# Designing a minibinder for a gammaproteobacterial lipoprotein

The target is an ABC-type transport auxiliary lipoprotein component domain-containing protein from Gammaproteobacteria.

Target sequence: MFKGWSRPTGFYAKIIRPPLIYLPLLLILLTHGACTKTVLVKGSLPTPLVKKIPARVGVYYSKEFRSYLHKEDLPQSGTYHIDLGDQNLNFFRNLSTALFTEVIEIDSPELSDEQRLELDAIFIPKIVEYGFLVPAISTLAFHEVSIKYEIQLKDRYGKNLGDWAFVGYGKAESERFGSGAAVKEATVLAIRDGGARLATEIAPFLSSVLDDAEVRQRKELIR

Starting binder: DDRRDYDRYLYLESNNDYNLYDRLRDRLDQLLGNNVRYEIYYEDHRRYRFRFRFGGVSRDYAEYQIRRLRKFLRFFLEYHRDPR

In silico complex, binder last:
């Protein structure tokens, strides 16, 4: 029988070879997954000193604001997941309580009929954008973070009274720690700076807009 | 292998009436390494034109860096603390 010579070359061509296709793909997947850095933002964030605005405000923190996560792929450093977590949320809770004479957390961007009897306005903070810079192509000794916030103020009926955007900035030295630690510290400083800008630069506009809304409502009642 | 010099351009507007040319120059001098050269042109109506040259990099790297610079310069133009 001569089968060993003809058979190995001829008949195995019918064999399906899907495993050969997946091996390079599996290697690619493994290398991508190994490069993820997760940064949980934690640090001391003192509440800015503010003059209270005489208003009763419902504050709505969206899911996106409560659990803000920034994802970015860096060509030379891998993937970053930057979780602002409870740190940013708790800071804004403290700041909102400092800004207004009365603050209630609400579960919706609109007030119920019962809430309209007790509250004057709706305050909605948002994180619009997060950006960070690592010293990948520069001589910088530090990481830098910028956070763009937007706040919306609505009257008790949901009418928009105004929107304000501002940016918080922070930087931290890079050389002593890994990039994760420097990004974490820079993010804490950016949150603090954003809060200070809200308290000092934006708060007067909130006060003015709320005063104007009260005057309009009083005129409507006289009719 | 495909490392070359790449020219890239940004066109940005400021929210400020104040001319930020000198502050942008100081900032980019602090931010950028020796392999990145730049030019800034202040145009009327708060407009800025930037030219960046990335020396000895890949195309993908230059494209990434210009997107990052665009984002960061936009933040800078919005963040600038003018006491006026």
């Amino acid at each position: 029988m001569f089968k060993g010579w003809s058979r190995p070359t001829g008949f195995y061509a019918k064999i399906i070879r899907p495993p050969l296709i997946y091996l390079p793909l599996l290697l690619i997947l493994l290398t991508h997954g190994a490069c993820t850095k997760t940064v949980l933002v934690k640090g001391s964030l003192p509440t800015p000193l503010v003059k209270k605005i005489p208003a009763r405000v419902g504050v709505y923190y969206s899911k996106e604001f409560r659990s803000y996560l920034h994802k970015e792929d860096l060509p030379q450093s891998g993937t970053y997941h930057i979780d602002l977590g409870d740190q940013n949320l708790n800071f804004f809770r403290n700041l909102s309580t400092a800004l207004f004479t009365e603050v209630i957390e609400i579960d919706s961007p609109e007030l119920s009929d019962e809430q309209r009897l007790e509250l004057d306005a709706i305050f909605i903070p948002k994180i619009v954008e997060y950006g960070f810079l690592v010293p990948a192509i520069s001589t910088l000794a530090f990481h830098e973070v910028s956070i763009k916030y937007e706040i919306q103020l609505k009257d008790r009926y949901g009418k928009n009274l105004g929107d304000w955007a501002f940016v918080g900035y922070g930087k931290a030295e890079s050389e002593r720690f890994g990039s994760g630690a420097a990004v974490k510290e820079a993010t804490v400083l950016a949150i603090r700076d954003g809060g200070a800008r809200l308290a000092t630069e934006i708060a007067p506009f909130l006060s003015s807009v709320l005063d104007d809304a009260e005057v309009r409502q009083r005129k409507e009642l006289i009719r | 292998d495909d490392r070359r010099d790449y020219d890239r351009y940004l066109y940005l507007e400021s929210n400020n009436d104040y001319n930020l040319y000198d502050r942008l120059r100081d900032r980019l001098d602090q931010l950028l390494g020796n392999n990145v050269r730049y030019e800034i042109y202040y145009e009327d109506h708060r407009r800025y034109r930037f030219r960046f040259r990335f020396g000895g990099v890949s195309r993908d790297y230059a494209e990434y860096q210009i997107r990052r610079l665009r984002k960061f310069l936009r933040f800078f133009l919005e963040y600038h603390r003018d006491p006026r």

All structures and outcomes described here were predicted by computation; none was measured in an experiment.

## Step 1: L32F + R74Q + Y79S

L32F + R74Q + Y79S ranked far worse than the starting design, which remained the reference, the best design so far. In the binder's second helix, R74 had formed a salt bridge with target E129, while Y79 had lain against target V167, Y169 and R197 and hydrogen-bonded to D193. L32 had no steady contact. The variant could not be placed reliably, plausibly because it gave up both a charge and a ring.

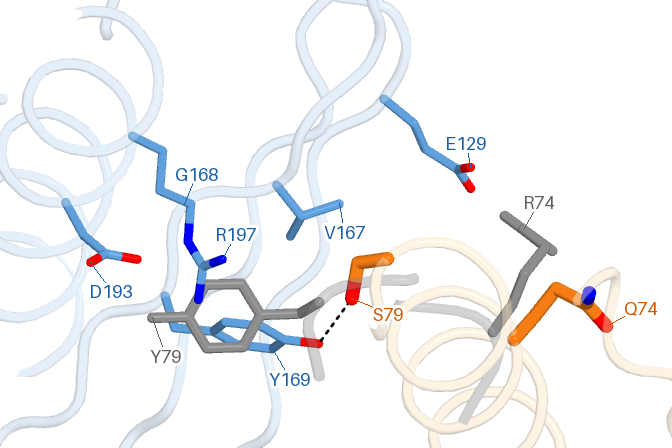
Y79S and R74Q near target E129, V167, Y169, D193 and R197, with old side chains gray, new ones orange and target residues blue. These views use one predicted model apiece and draw its polar contacts as dashes; the text goes by what most predictions agree on, which may be fewer bonds.

## Step 2: Q30E + Y61I + Q65W

Q30E + Y61I + Q65W ranked better and became the reference. In the first helix, E30 gained a salt bridge to target K171. In the second, I61 lost most of the tyrosine's contacts, but W65 covered target A136 and I137, where glutamine had made no steady contact. The charge pair and the broad ring may both have helped.

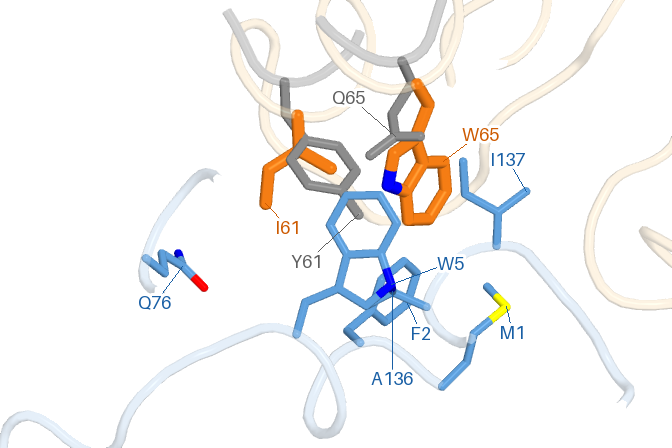
Q65W and Y61I beside target Q76, A136 and I137.

## Step 3: G33R + I61D + F76Q

G33R + I61D + F76Q also ranked better and was carried forward. Binder loop residue R33 rested against target A141, whereas glycine had only grazed T139. D61 hydrogen-bonded to target Q76, which isoleucine's side chain could not do. The binder's own Q76 merely brushed target Y169, so the first two edits seemed likelier contributors.

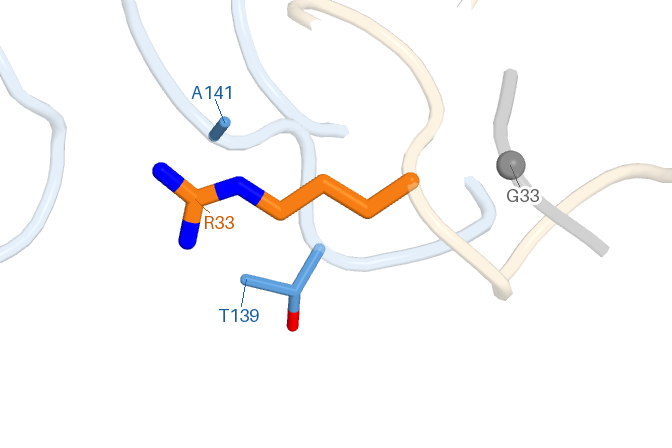
G33R with target T139 and A141.

## Step 4: R27M + V57I + Y79R

R27M + V57I + Y79R ranked about level with the reference and was not kept. M27 lost arginine's contacts with target Y169, and binder position 57 stayed off the interface. R79 still lay against target V167 and Y169 and formed a salt bridge with D193, but brought positive charge near R197. Gains and losses may have cancelled.

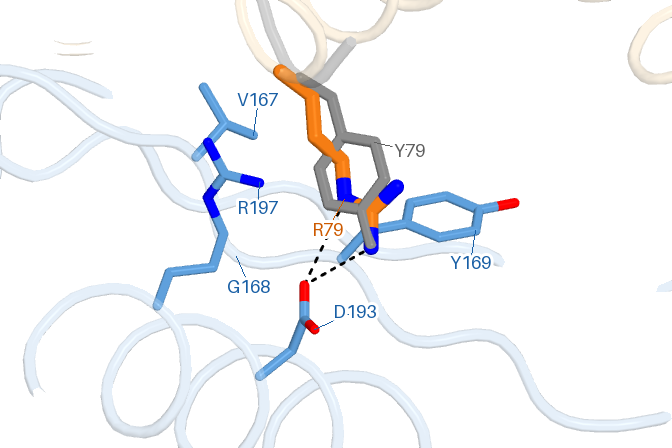
Y79R among target V167, Y169, D193 and R197.

## Step 5: N15D + L31Q + R68K

N15D + L31Q + R68K ranked better, giving a new reference. Binder Q31 kept leucine's contacts with target L133, L140 and F142, and added hydrogen bonds to E144 and the backbone of A141 and F142. An amide plausibly suited this mix of nonpolar and polar groups. K68 preserved arginine's salt bridge to target E72, and binder position 15 made no steady contact before or after.

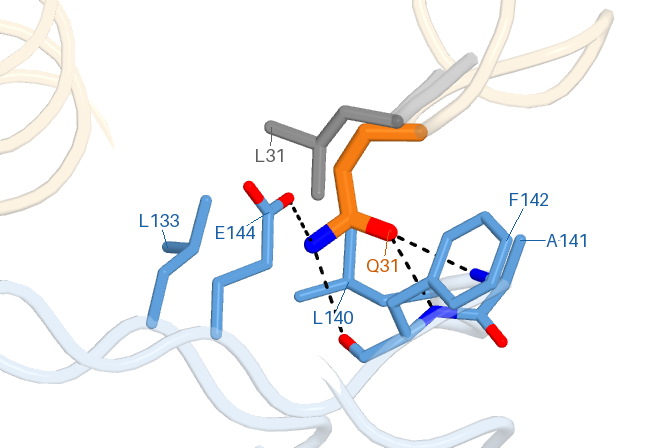
L31Q with target L133, L140, A141, F142 and E144.

## Step 6: Q31E + V36P + Y79R

With Q31E + V36P + Y79R, the design ranked far worse. Binder E31 gained a salt bridge to target K171, but lost glutamine's hydrogen bonds and sat near the like-charged E144. P36 lost a faint contact with target S138, and R79 again paired with target D193 close to R197. Since Y79R had been tolerated in step 4, suspicion fell more on the other two edits.

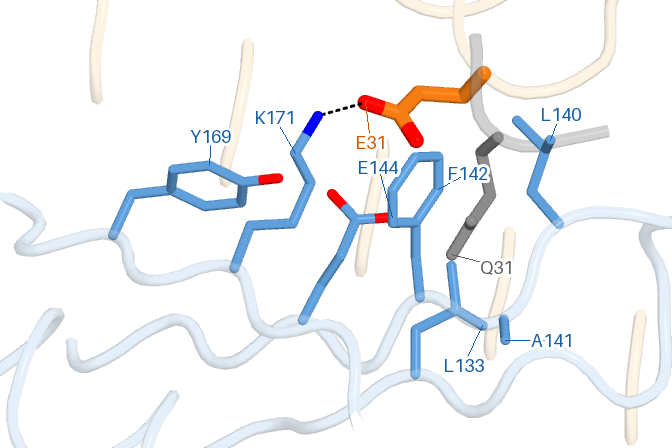
Q31E near target L133, F142, E144 and K171.

## Step 7: K71Q + E78K + Y79A

K71Q + E78K + Y79A ranked far below the reference. Q71 kept hydrogen bonds to target E129 and Y130 but lost lysine's salt bridge. The charge reversal at binder position 78 removed another bridge, to target K148, and A79 retained none of tyrosine's contacts. These losses along one helix probably added up.

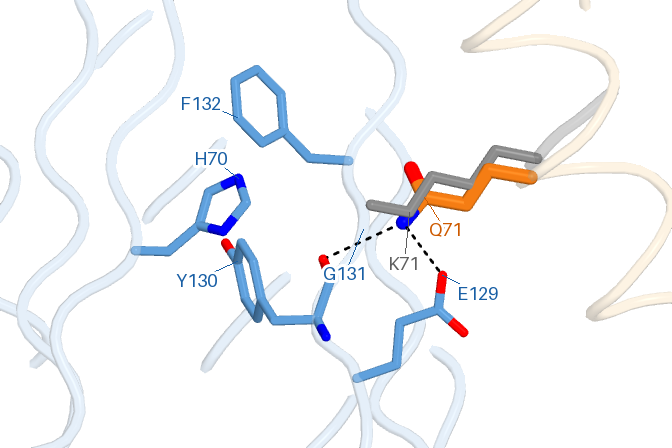
K71Q beside target E129 and Y130.

## Step 8: R27E + N35Q + F75V

R27E + N35Q + F75V ranked far worse, and no dependable binding arrangement was predicted. Binder R27 had leaned on target Y169, N35 had hydrogen-bonded to the backbone of target T139, and F75 had spanned target E129, G131, S146 and V167. Valine may have been too small to cover that stretch of sheet, although its effect was not isolated.

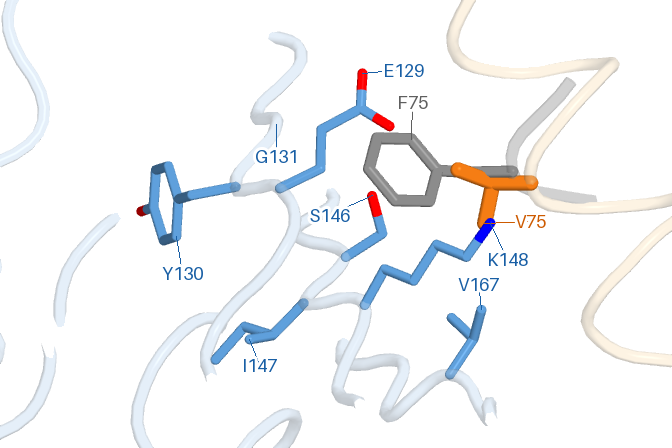
F75V with target E129, G131, S146 and V167.

## Step 9: R27Q + R33K + Y79R

The ranking was worse for R27Q + R33K + Y79R. Q27 scarcely reached target Y169, K33 lay along target S138, T139 and L140 instead of A141, and R79 again sat between the opposite charges of target D193 and R197. The unedited binder Q31 lost several contacts, suggesting that the altered loop had disturbed its neighbour.

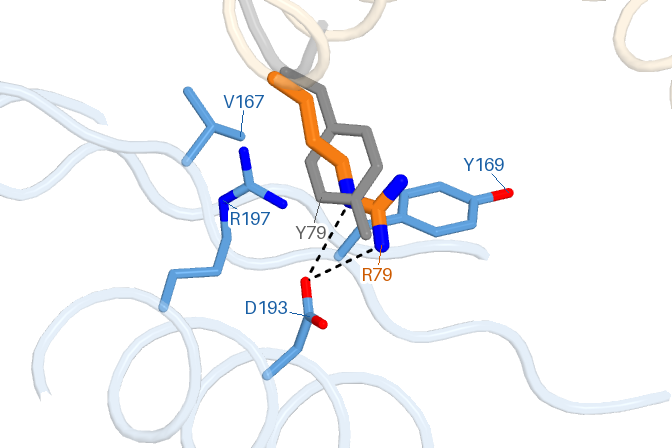
Y79R with target V167, Y169, D193 and R197.

## Step 10: Q31E + R33L + V57S

Q31E + R33L + V57S ranked worse too. Binder E31 retained only its contact with target L133, L33 met target A136 rather than A141, and S57 lost a light touch on target I137. As in step 6, glutamate failed to reproduce glutamine's hydrogen bonds, probably because a carboxylate cannot act as their donor.

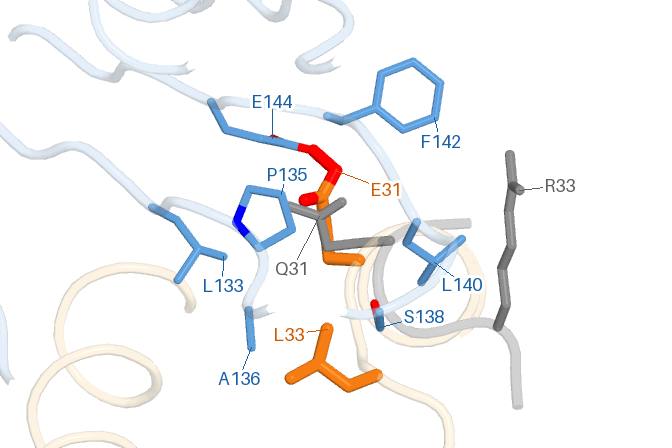
Q31E and R33L near target L133, A136, F142 and E144.

## Step 11: N35R + D61N + F72L

N35R + D61N + F72L ranked far worse than the reference. R35 traded a backbone hydrogen bond with target T139 for contact with A136 and I137. N61 touched target P75 but no longer bonded to Q76. Binder L72 only skimmed target L133, where phenylalanine had rested against both L133 and E144, so the smaller side chain may have left a gap.

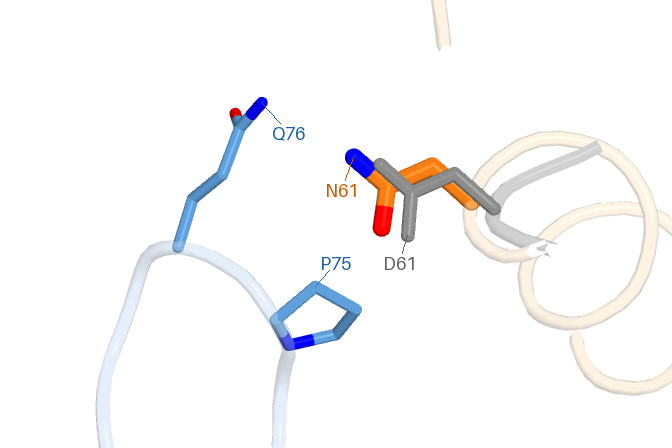
D61N near target P75 and Q76, with the old binder laid onto the new pose.

## Step 12: E30T + R74H + F75M

For E30T + R74H + F75M, the ranking was far worse. T30 and H74 lost their salt bridges to target K171 and E129, respectively. M75 still touched target E129 and S146, but not G131 or V167, and the binder shifted. A flexible chain may have substituted poorly for the flat ring, though the lost charges could also explain the result.

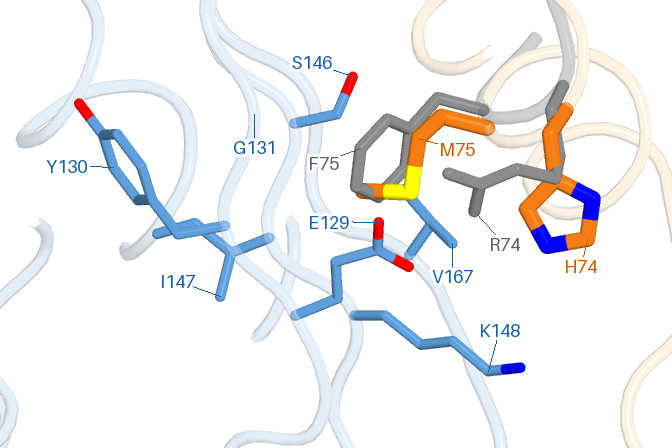
F75M and R74H with target E129, G131, S146 and V167.

## Step 13: R33Q + Y64T + R81K

R33Q + Y64T + R81K ranked worse. Binder Y64 had touched target L74, P75, A136 and I137, whereas the short T64 reached only P75. Q33 had a looser hold on target A141, and binder position 81 remained marginal. Losing the ring that bridged two parts of the target seemed the likeliest cost.

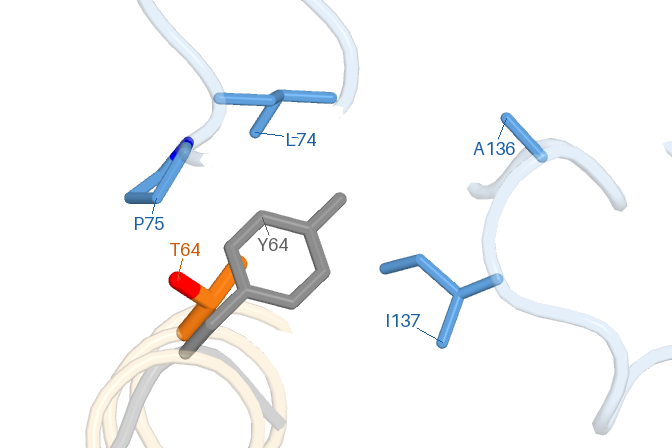
Y64T beside target L74, P75, A136 and I137.

## Step 14: Y64E + E78P + R81V

Y64E + E78P + R81V ranked far worse. E64 hydrogen-bonded to target Q76 and S77 but left A136 and I137, while the previously marginal binder position 81 met target I202 and F205. P78 lost the salt bridge to target K148 and may have distorted its helix. The binder shifted, and its new contacts apparently did not compensate.

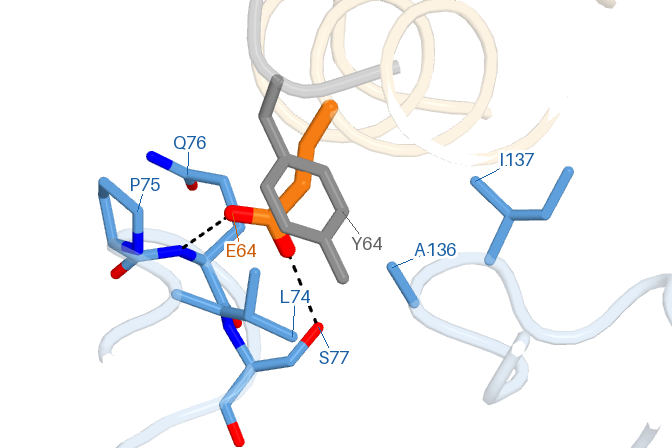
Y64E near target L74, Q76, S77, A136 and I137.

## Step 15: Y64K + E78D + Y79F

Y64K + E78D + Y79F ranked far worse, leaving the reference unchanged. K64 touched only target P75. D78 kept the salt bridge to target K148 but no longer nestled against it. F79 preserved the ring contacts but lacked the hydroxyl that had bonded to target D193. The binder shifted again, and the two conservative edits could not be judged apart from Y64K.

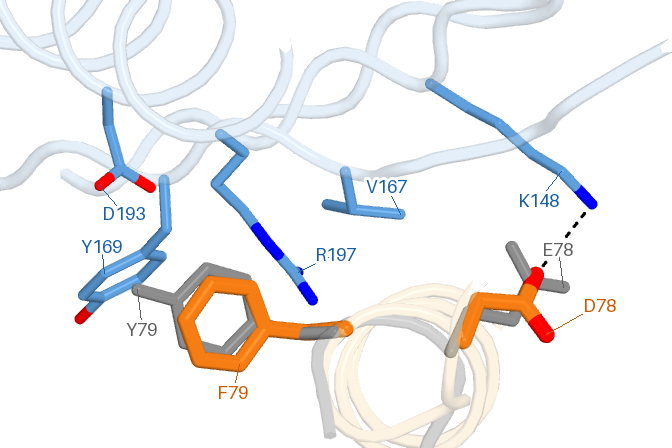
Y79F and E78D with target K148, V167, Y169, D193 and R197.

## The final design

The best design came from step 5 and ranked far better than the start, with a confidently predicted interface. It carried N15D + Q30E + L31Q + G33R + Y61D + Q65W + R68K + F76Q.

Final binder: DDRRDYDRYLYLESDNDYNLYDRLRDRLDEQLRNNVRYEIYYEDHRRYRFRFRFGGVSRDDAEYWIRKLRKFLRFQLEYHRDPR

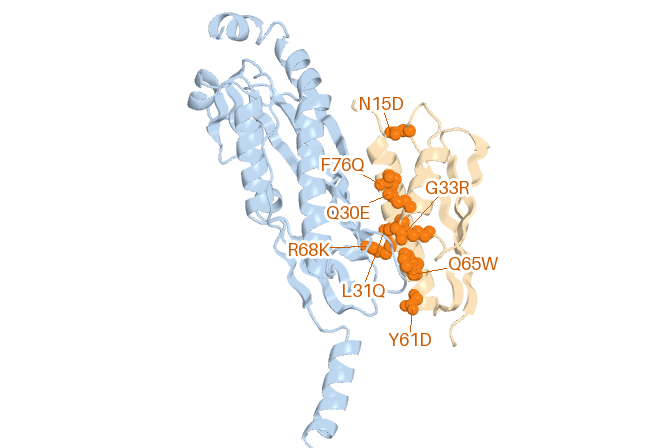
The whole final complex, with the target pale blue, the binder pale orange and side chains that differ from the start as orange spheres.

## What this target wants from a binder

The predictions favored aromatic side chains along the binder's second helix: Y64 across target L74, P75, A136 and I137; W65 against I137 and L140; F72 against L133; F75 over the sheet around G131 and V167; and Y79 against Y169, with its hydroxyl bonded to D193.

They also favored complementary charges, pairing binder E30, K68 and E78 with target K171, E72 and K148, respectively, and binder K71 and R74 with target E129. Hydrogen bonds came from a neutral amide at binder position 31, from N35 to the backbone of target T139, and from D61 to target Q76. Binder R33 lay against target A141.

The predictions argued against glutamate at binder position 31, giving up the rings at 64, 72 and 75, small residues at 79, and broken salt bridges at 71, 74 and 78. Arginine at 79 was tolerated in one combination but never featured in an improvement. Because edits always came in groups, each of these preferences remained an inference.